Engineer: The target is an inner membrane protein from Escherichia coli, or possibly one domain of it: MQEPAFNSHYLADMKLWVTHSQFIVEHINAMTTLAREHRALPPELAQEYLQSCEIAIQALSAATGV

The starting design is a 91-residue minibinder: SKKIEKQLKKVLRLIKKIKKLFRKGAKLMKKLRRTLRKIIKDPENEENNEDDKEEIDEIAENSEENADDLSEALDALIELIELMEEAAAAQ

Folding the sequences together gives this model.
């Protein structure tokens, strides 16, 4: 009988979660770097960053649910 | 095995820490969303607003620190998972 919590299938699922989480971190870093580089934030650019914030919020919220 | 159970407890503890850091990140992004919404609602008064710029700089600084903590924890977790995979493959 296999130990289901520690088999290779379970470990592969955990690695996928880690990889997905690392991608989320990279996306947030890229967005905050761009936001920081602008000295004046025109309304058009603020709208683009607002969309990125919504995506980041959804991704971070979903990552805590697993 | 008791050795594998200890490693799994370590993994679960790291996952808990990472989820905590993700919640912090979400709060920072919600703060950034609020500031961006202020700029969009009042664009004529906000084009040179030093307070909004300072707020964005502070959020970005805190977010970078949080992302650094996340990267460190994720690196530790993937290393542990790979060691467990190597041990399993060696049988």
């Amino acid at each position: 009988m296999q130990e289901p919590a520690f088999n290779s299938h379970y470990l592969a699922d955990m690695k996928l979660w880690v990889t997905h989480s690392q991608f989320i971190v990279e996306h947030i870093n890229a967005m905050t770097t761009l936001a920081r580089e602008h000295r004046a934030l025109p309304p058009e650019l603020a709208q683009e960053y607002l969309q990125s914030c919504e995506i980041a919020i959804q991704a971070l919220s979903a990552a805590t649910g697993v | 095995s008791k050795k594998i159970e200890k490693q799994l407890k370590k993994v679960l503890r790291l996952i808990k820490k990472i989820k905590k850091l993700f919640r912090k990140g979400a709060k920072l992004m919600k703060k950034l969303r609020r500031t961006l919404r202020k700029i969009i609602k009042d664009p004529e008064n906000e084009e040179n607003n030093e307070d909004d710029k300072e707020e964005i700089d502070e959020i970005a600084e805190n977010s970078e620190e949080n992302a650094d903590d996340l990267s460190e924890a994720l690196d530790a977790l993937i290393e542990l998972i790979e060691l467990m995979e190597e041990a399993a493959a060696a049988q």

What does the site look like?

Analyst: It is mostly helical. The binder's two helices lie against nonpolar target residues such as Trp17, Val18, Leu50, Ile57 and Leu60, and form salt bridges with the target's Lys15, Arg36 and Glu54. All structures and binding changes here are computed, and none is confirmed by measurement.

Engineer: With the starting design as the baseline, would I56K hold the target more firmly? Binder Ile56, in helix 2, rests against target Ala35.

Analyst: No, the predicted grip is about the same. Lys56 hydrogen-bonds to the backbone of target Ala35 and touches Leu41, perhaps trading one contact for others of similar worth. The baseline stays.

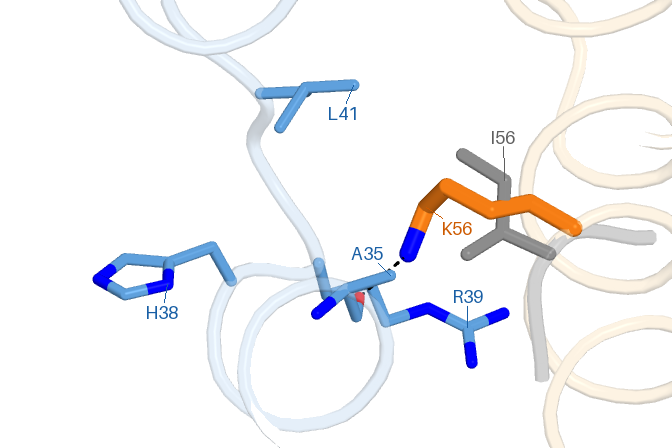
I56K near target Ala35, His38, Arg39 and Leu41, with the old side chain gray, the new one orange and target residues blue. The close-ups each come from a single predicted structure, whose polar contacts are dashed; the text counts only contacts that most of the models share.

Engineer: Is F22Y harmful or helpful? Binder Phe22, in helix 1, sits among target Trp17, Ser21, Leu60 and Ala63.

Analyst: Harmful, the prediction says. The variant cannot be placed reliably, so its contacts are unknown. The added hydroxyl may be hard to bury in these largely nonpolar surroundings.

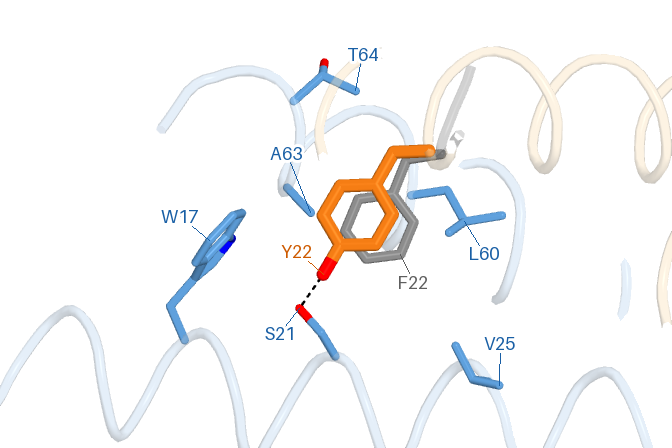
F22Y with target Trp17, Ser21, Leu60 and Ala63.

Engineer: Binder Leu8, early in helix 1, touches target Phe6. Does L8M hold on as well?

Analyst: Yes, just as well in the model. Methionine keeps that contact, so either flexible nonpolar chain seems adequate. Leucine stays.

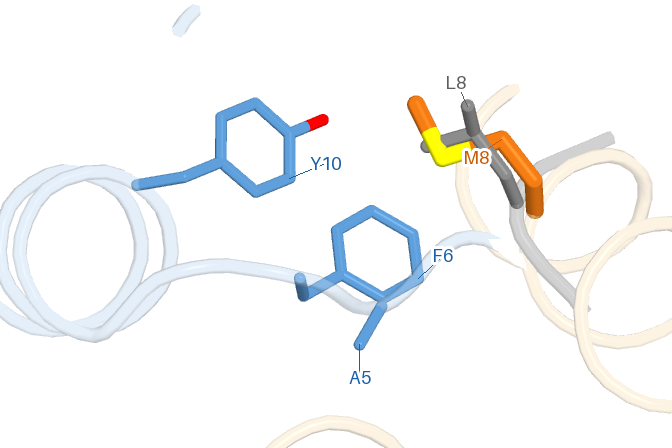
L8M beside target Phe6 and Tyr10.

Engineer: Stronger, weaker or unchanged with E85R? Binder Glu85, late in helix 2, touches target Leu11 and forms a salt bridge with Lys15.

Analyst: A weaker binder is predicted, with no dependable binding arrangement. Reversing the charge probably turns attraction to target Lys15 into repulsion.

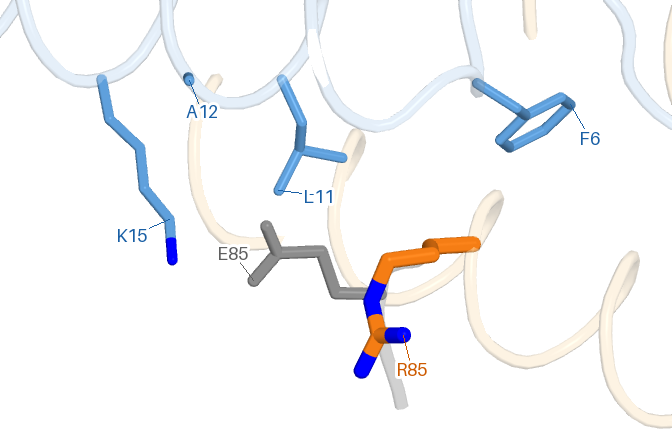
E85R with target Leu11 and Lys15.

Engineer: Does I78S outperform the baseline? Binder Ile78, in helix 2, lies against target Lys15 and Val18.

Analyst: No, they are expected to perform alike. Serine only grazes target Val18, which suggests the bulk of isoleucine contributes little here. The substitution is not kept.

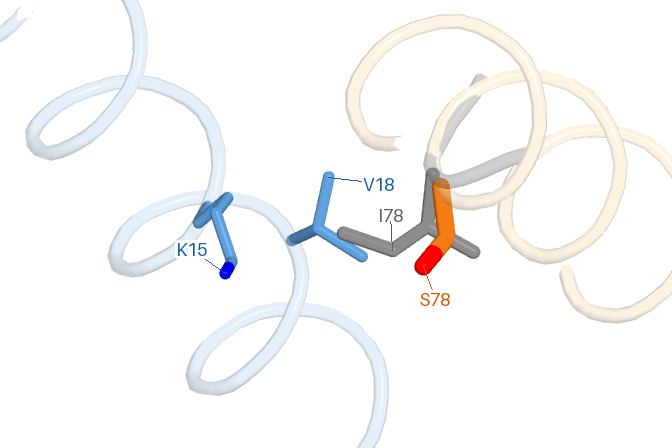
I78S near target Lys15 and Val18.

Engineer: What happens to affinity with E61N? Binder Glu61, in helix 2, makes only a glancing contact with target Arg36.

Analyst: Predicted affinity rises. Asn61 hydrogen-bonds to that arginine, and elsewhere binder Phe22 exchanges target Trp17 for Ile24, while binder Leu32 reaches target Ala35. A well-placed neutral amide may be worth more than a poorly engaged charge. E61N joins the baseline.

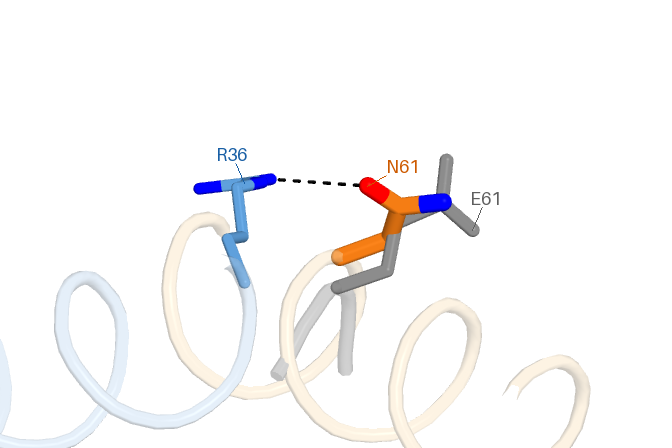
E61N beside target Arg36.

Engineer: Would A67P give a firmer hold? Binder Ala67, in helix 2, brushes target Val25, Ile28 and Asn29.

Analyst: No, the computed hold is far weaker, and no trustworthy complex emerges. Proline lacks the backbone hydrogen that a helix needs for bonding, so it probably distorts helix 2.

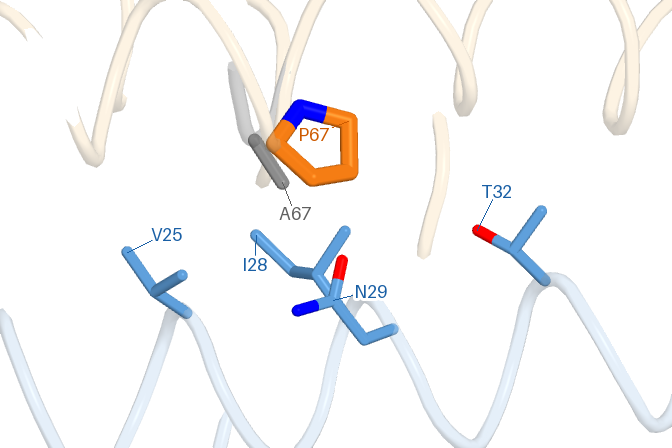
A67P with target Val25, Ile28, Asn29 and Thr32.

Engineer: Does E64L help or harm? Binder Glu64, in helix 2, forms a salt bridge with target Arg36.

Analyst: It harms predicted binding. Leucine leans on target Asn29 instead, which apparently cannot replace the charge pair, even with Asn61 available nearby.

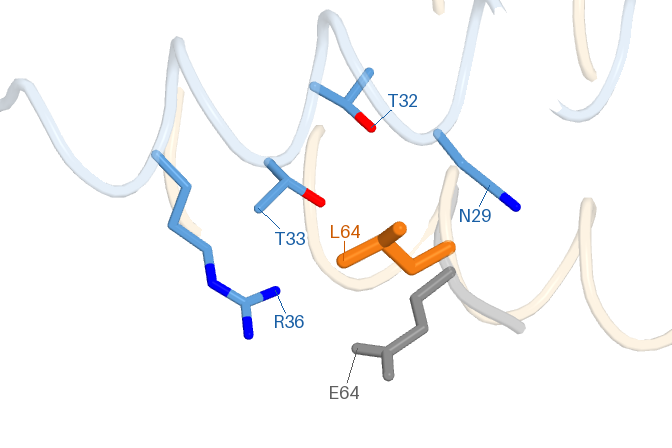
E64L near target Asn29 and Arg36.

Engineer: Binder Phe22 now contacts target Ser21, Ile24, Leu60 and Ala63. Does F22Q hold on as well?

Analyst: No, it is modelled as holding less well. Glutamine hydrogen-bonds to target Ser21 and keeps Leu60, but loses Ile24 and Ala63. Together with the tyrosine result, this suggests the spot prefers a wholly nonpolar side chain.

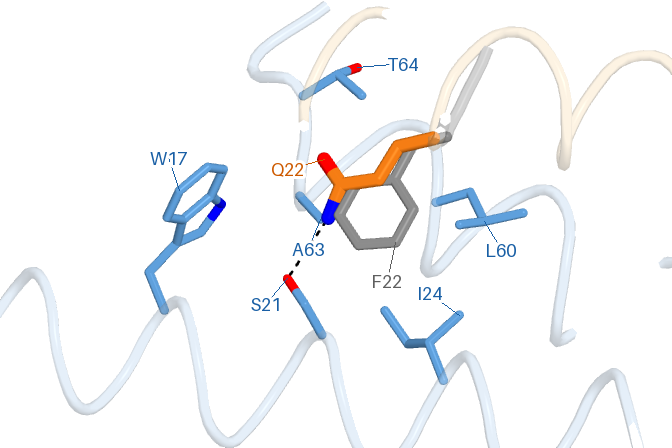
F22Q among target Ser21, Ile24, Leu60 and Ala63.

Engineer: Where does M84A belong: stronger, weaker or no change? Binder Met84, late in helix 2, meets target Leu11.

Analyst: Weaker, by prediction. Alanine still touches target Leu11, so no lost partner explains it, though a methyl group presumably covers less surface.

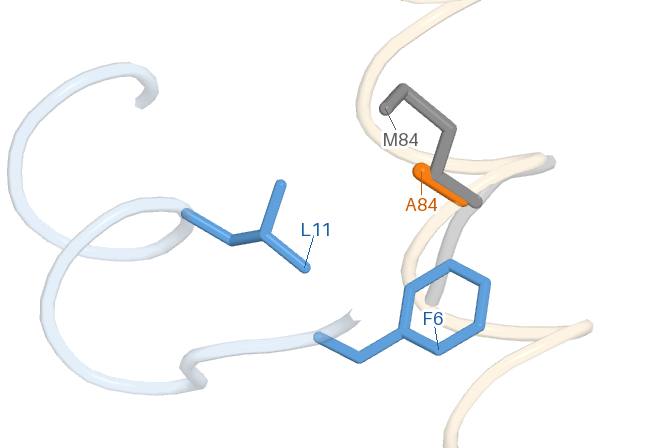
M84A beside target Phe6 and Leu11.

Engineer: Does I15V beat the baseline? Binder Ile15, in helix 1, lies on target Trp17.

Analyst: No, their computed binding is similar. Valine is one carbon smaller yet still reaches the tryptophan, which seems sufficient. Isoleucine remains.

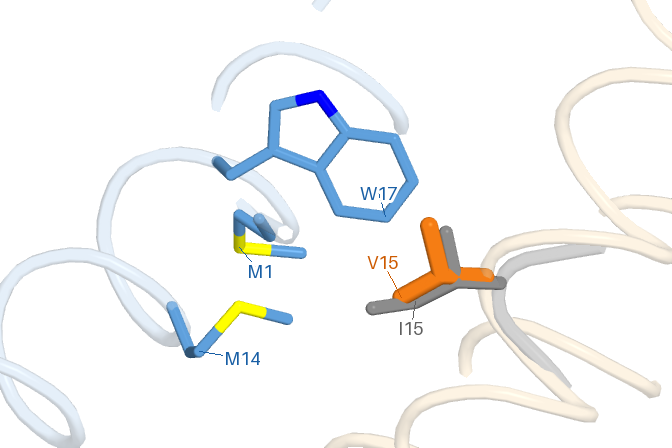
I15V with target Met14 and Trp17.

Engineer: How does affinity respond to A60G? Binder Ala60, in helix 2, sits against target Arg36.

Analyst: Expected affinity falls. Glycine only skims target Thr32 and Arg36. Removing the methyl group probably loosens the fit, and glycine also tends to destabilize helices.

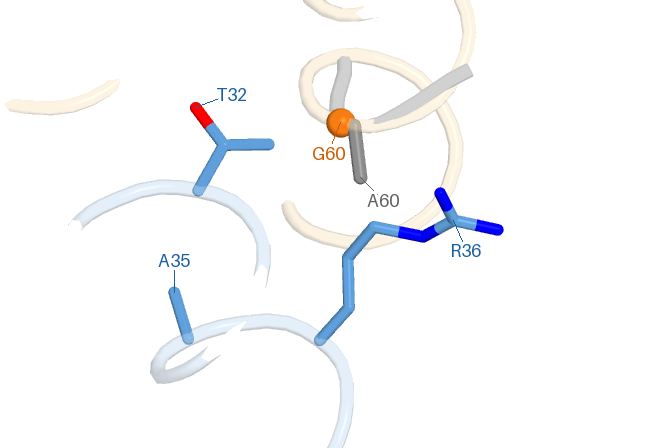
A60G near target Thr32, Ala35 and Arg36.

Engineer: Would the binder grip more firmly with L77Q? Its Leu77, in helix 2, contacts target Trp17 and Val18.

Analyst: No, less firmly in the prediction. Glutamine keeps both neighbors and adds target Met14, but all three are hydrophobic. Burying an amide among them likely costs more than the extra contact returns.

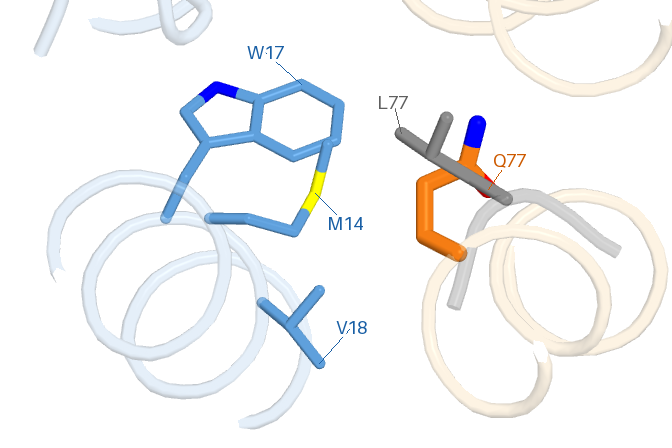
L77Q with target Met14, Trp17 and Val18.

Engineer: Is A26L harmful or helpful? Binder Ala26, in helix 1, touches target Leu60.

Analyst: Helpful, according to the model. Leucine spans target Ile57 and Leu60, and binder Met29 now reaches Leu60 too. The larger side chain probably fills spare room on this hydrophobic surface. The baseline now carries E61N and A26L.

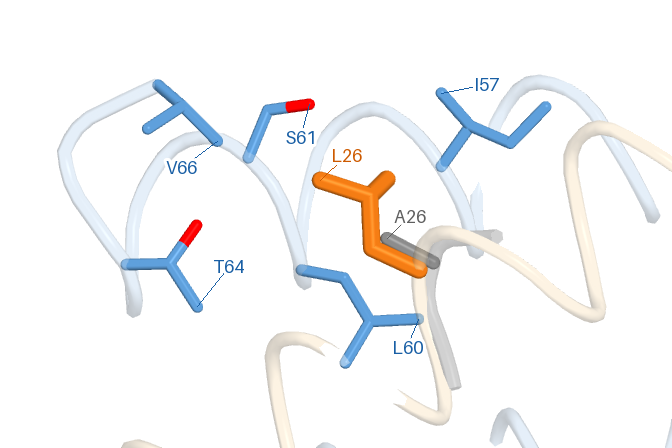
A26L beside target Ile57 and Leu60.

Engineer: On this baseline, binder Met84 touches target Phe6 as well as Leu11. Does M84A hold on as well here?

Analyst: No, it is again predicted to hold less well. Both partners remain in contact, so the likely cost is once more the smaller nonpolar surface.

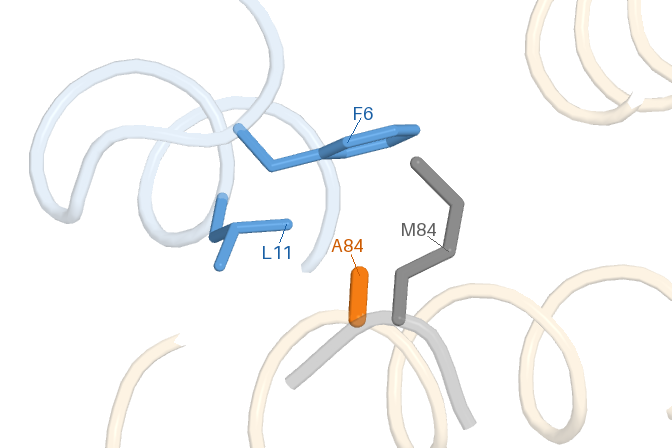
M84A with target Phe6 and Leu11.

Engineer: How would you class L36R: stronger, weaker or unchanged? Binder Leu36, in helix 1, nestles against target Tyr49 and Leu50.

Analyst: As a weaker binder, computationally. The binder shifts on the target, and the new arginine leaves those neighbors and hydrogen-bonds to the backbone of target Arg39. A charge seems ill suited to the patch that leucine covers.

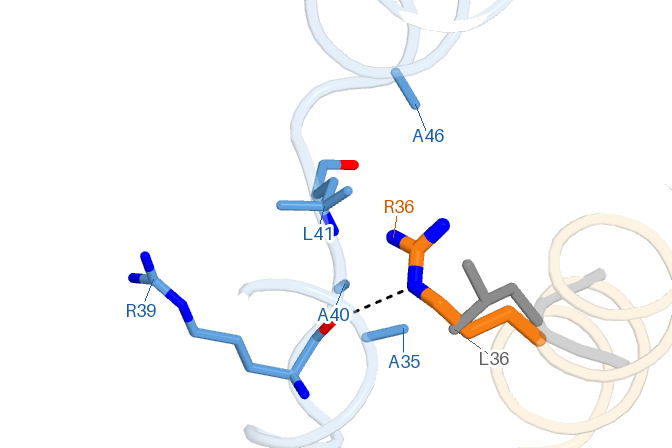
L36R near target Ala35, Arg39, Leu41 and Ala46, with the old binder laid onto the new pose.

Engineer: Does L12Q outperform the baseline? Binder Leu12, in helix 1, has no consistent target contact.

Analyst: No, the predictions are alike. Glutamine just brushes target Tyr10, so this position probably lies too far out to matter much. Leucine stays.

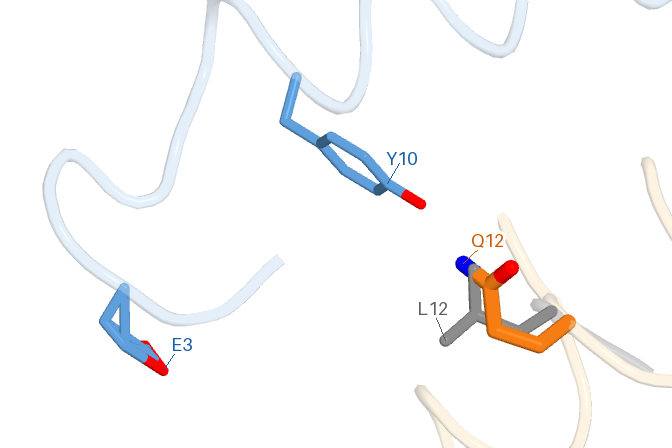
L12Q near target Glu3 and Tyr10.

Engineer: What happens to affinity when I56K enters this baseline? Binder Ile56 now touches target Ala35 and His38.

Analyst: Predicted affinity rises greatly, and the substitution is kept. Lys56 rests on target Ala35 and hydrogen-bonds to the backbone of Glu37, in a loop, while binder Glu50 and Asp57 lose their salt bridges to target Arg39. Lysine's carbon chain can preserve packing as its tip reaches a carbonyl. Yet it also bonds to backbone in the starting design without benefit, so contacts alone don't explain the gain. E61N, A26L or both presumably make the difference.

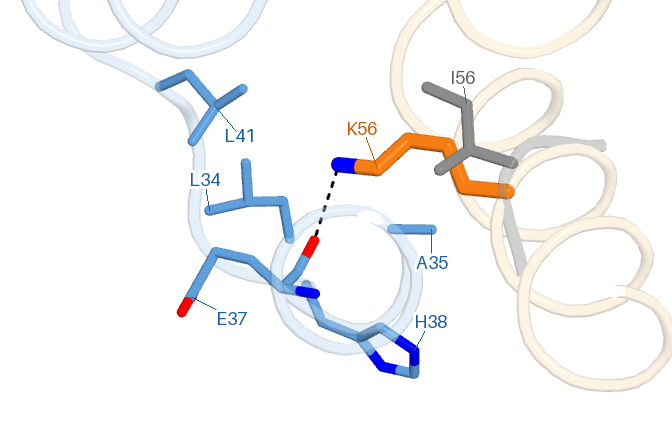
I56K with target Ala35, Glu37 and His38.

Engineer: Which design comes out best overall?

Analyst: The one combining A26L, I56K and E61N, which has a confidently modelled interface and is predicted to bind far better than the start: SKKIEKQLKKVLRLIKKIKKLFRKGLKLMKKLRRTLRKIIKDPENEENNEDDKEEKDEIANNSEENADDLSEALDALIELIELMEEAAAAQ

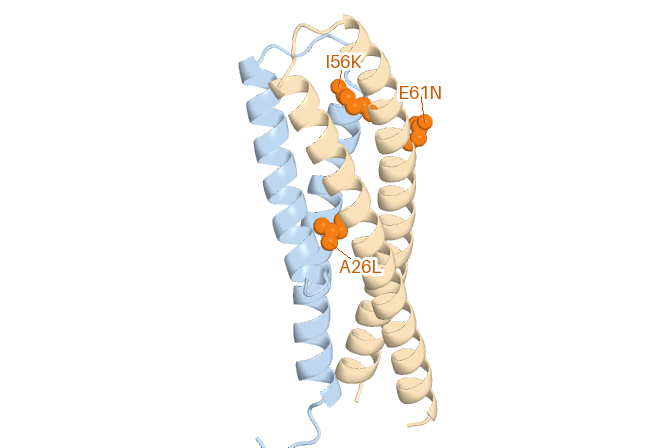
The whole final complex, with the target pale blue, the binder pale orange and side chains that differ from the start as orange spheres.

Engineer: What does this target want from a binder?

Analyst: The predictions favor nonpolar side chains on its hydrophobic surfaces: binder Phe22 against target Ile24 and Leu60, Leu26 against Ile57 and Leu60, Leu36 against Tyr49 and Leu50, Leu77 against Trp17 and Val18, and Met84 against Leu11.

They also favor specific polar partners: binder Glu85 for target Lys15, Asn61 and Glu64 for Arg36, and, alongside Leu26 and Asn61, Lys56 for the backbone of target Glu37. Binder positions 8, 12, 15 and 78 tolerate the substitutions tried.

They disfavor polar or charged groups at binder positions 22, 36 and 77, shrinking Met84, giving up the acid at 64 or 85, and putting glycine at 60 or proline at 67 within helix 2.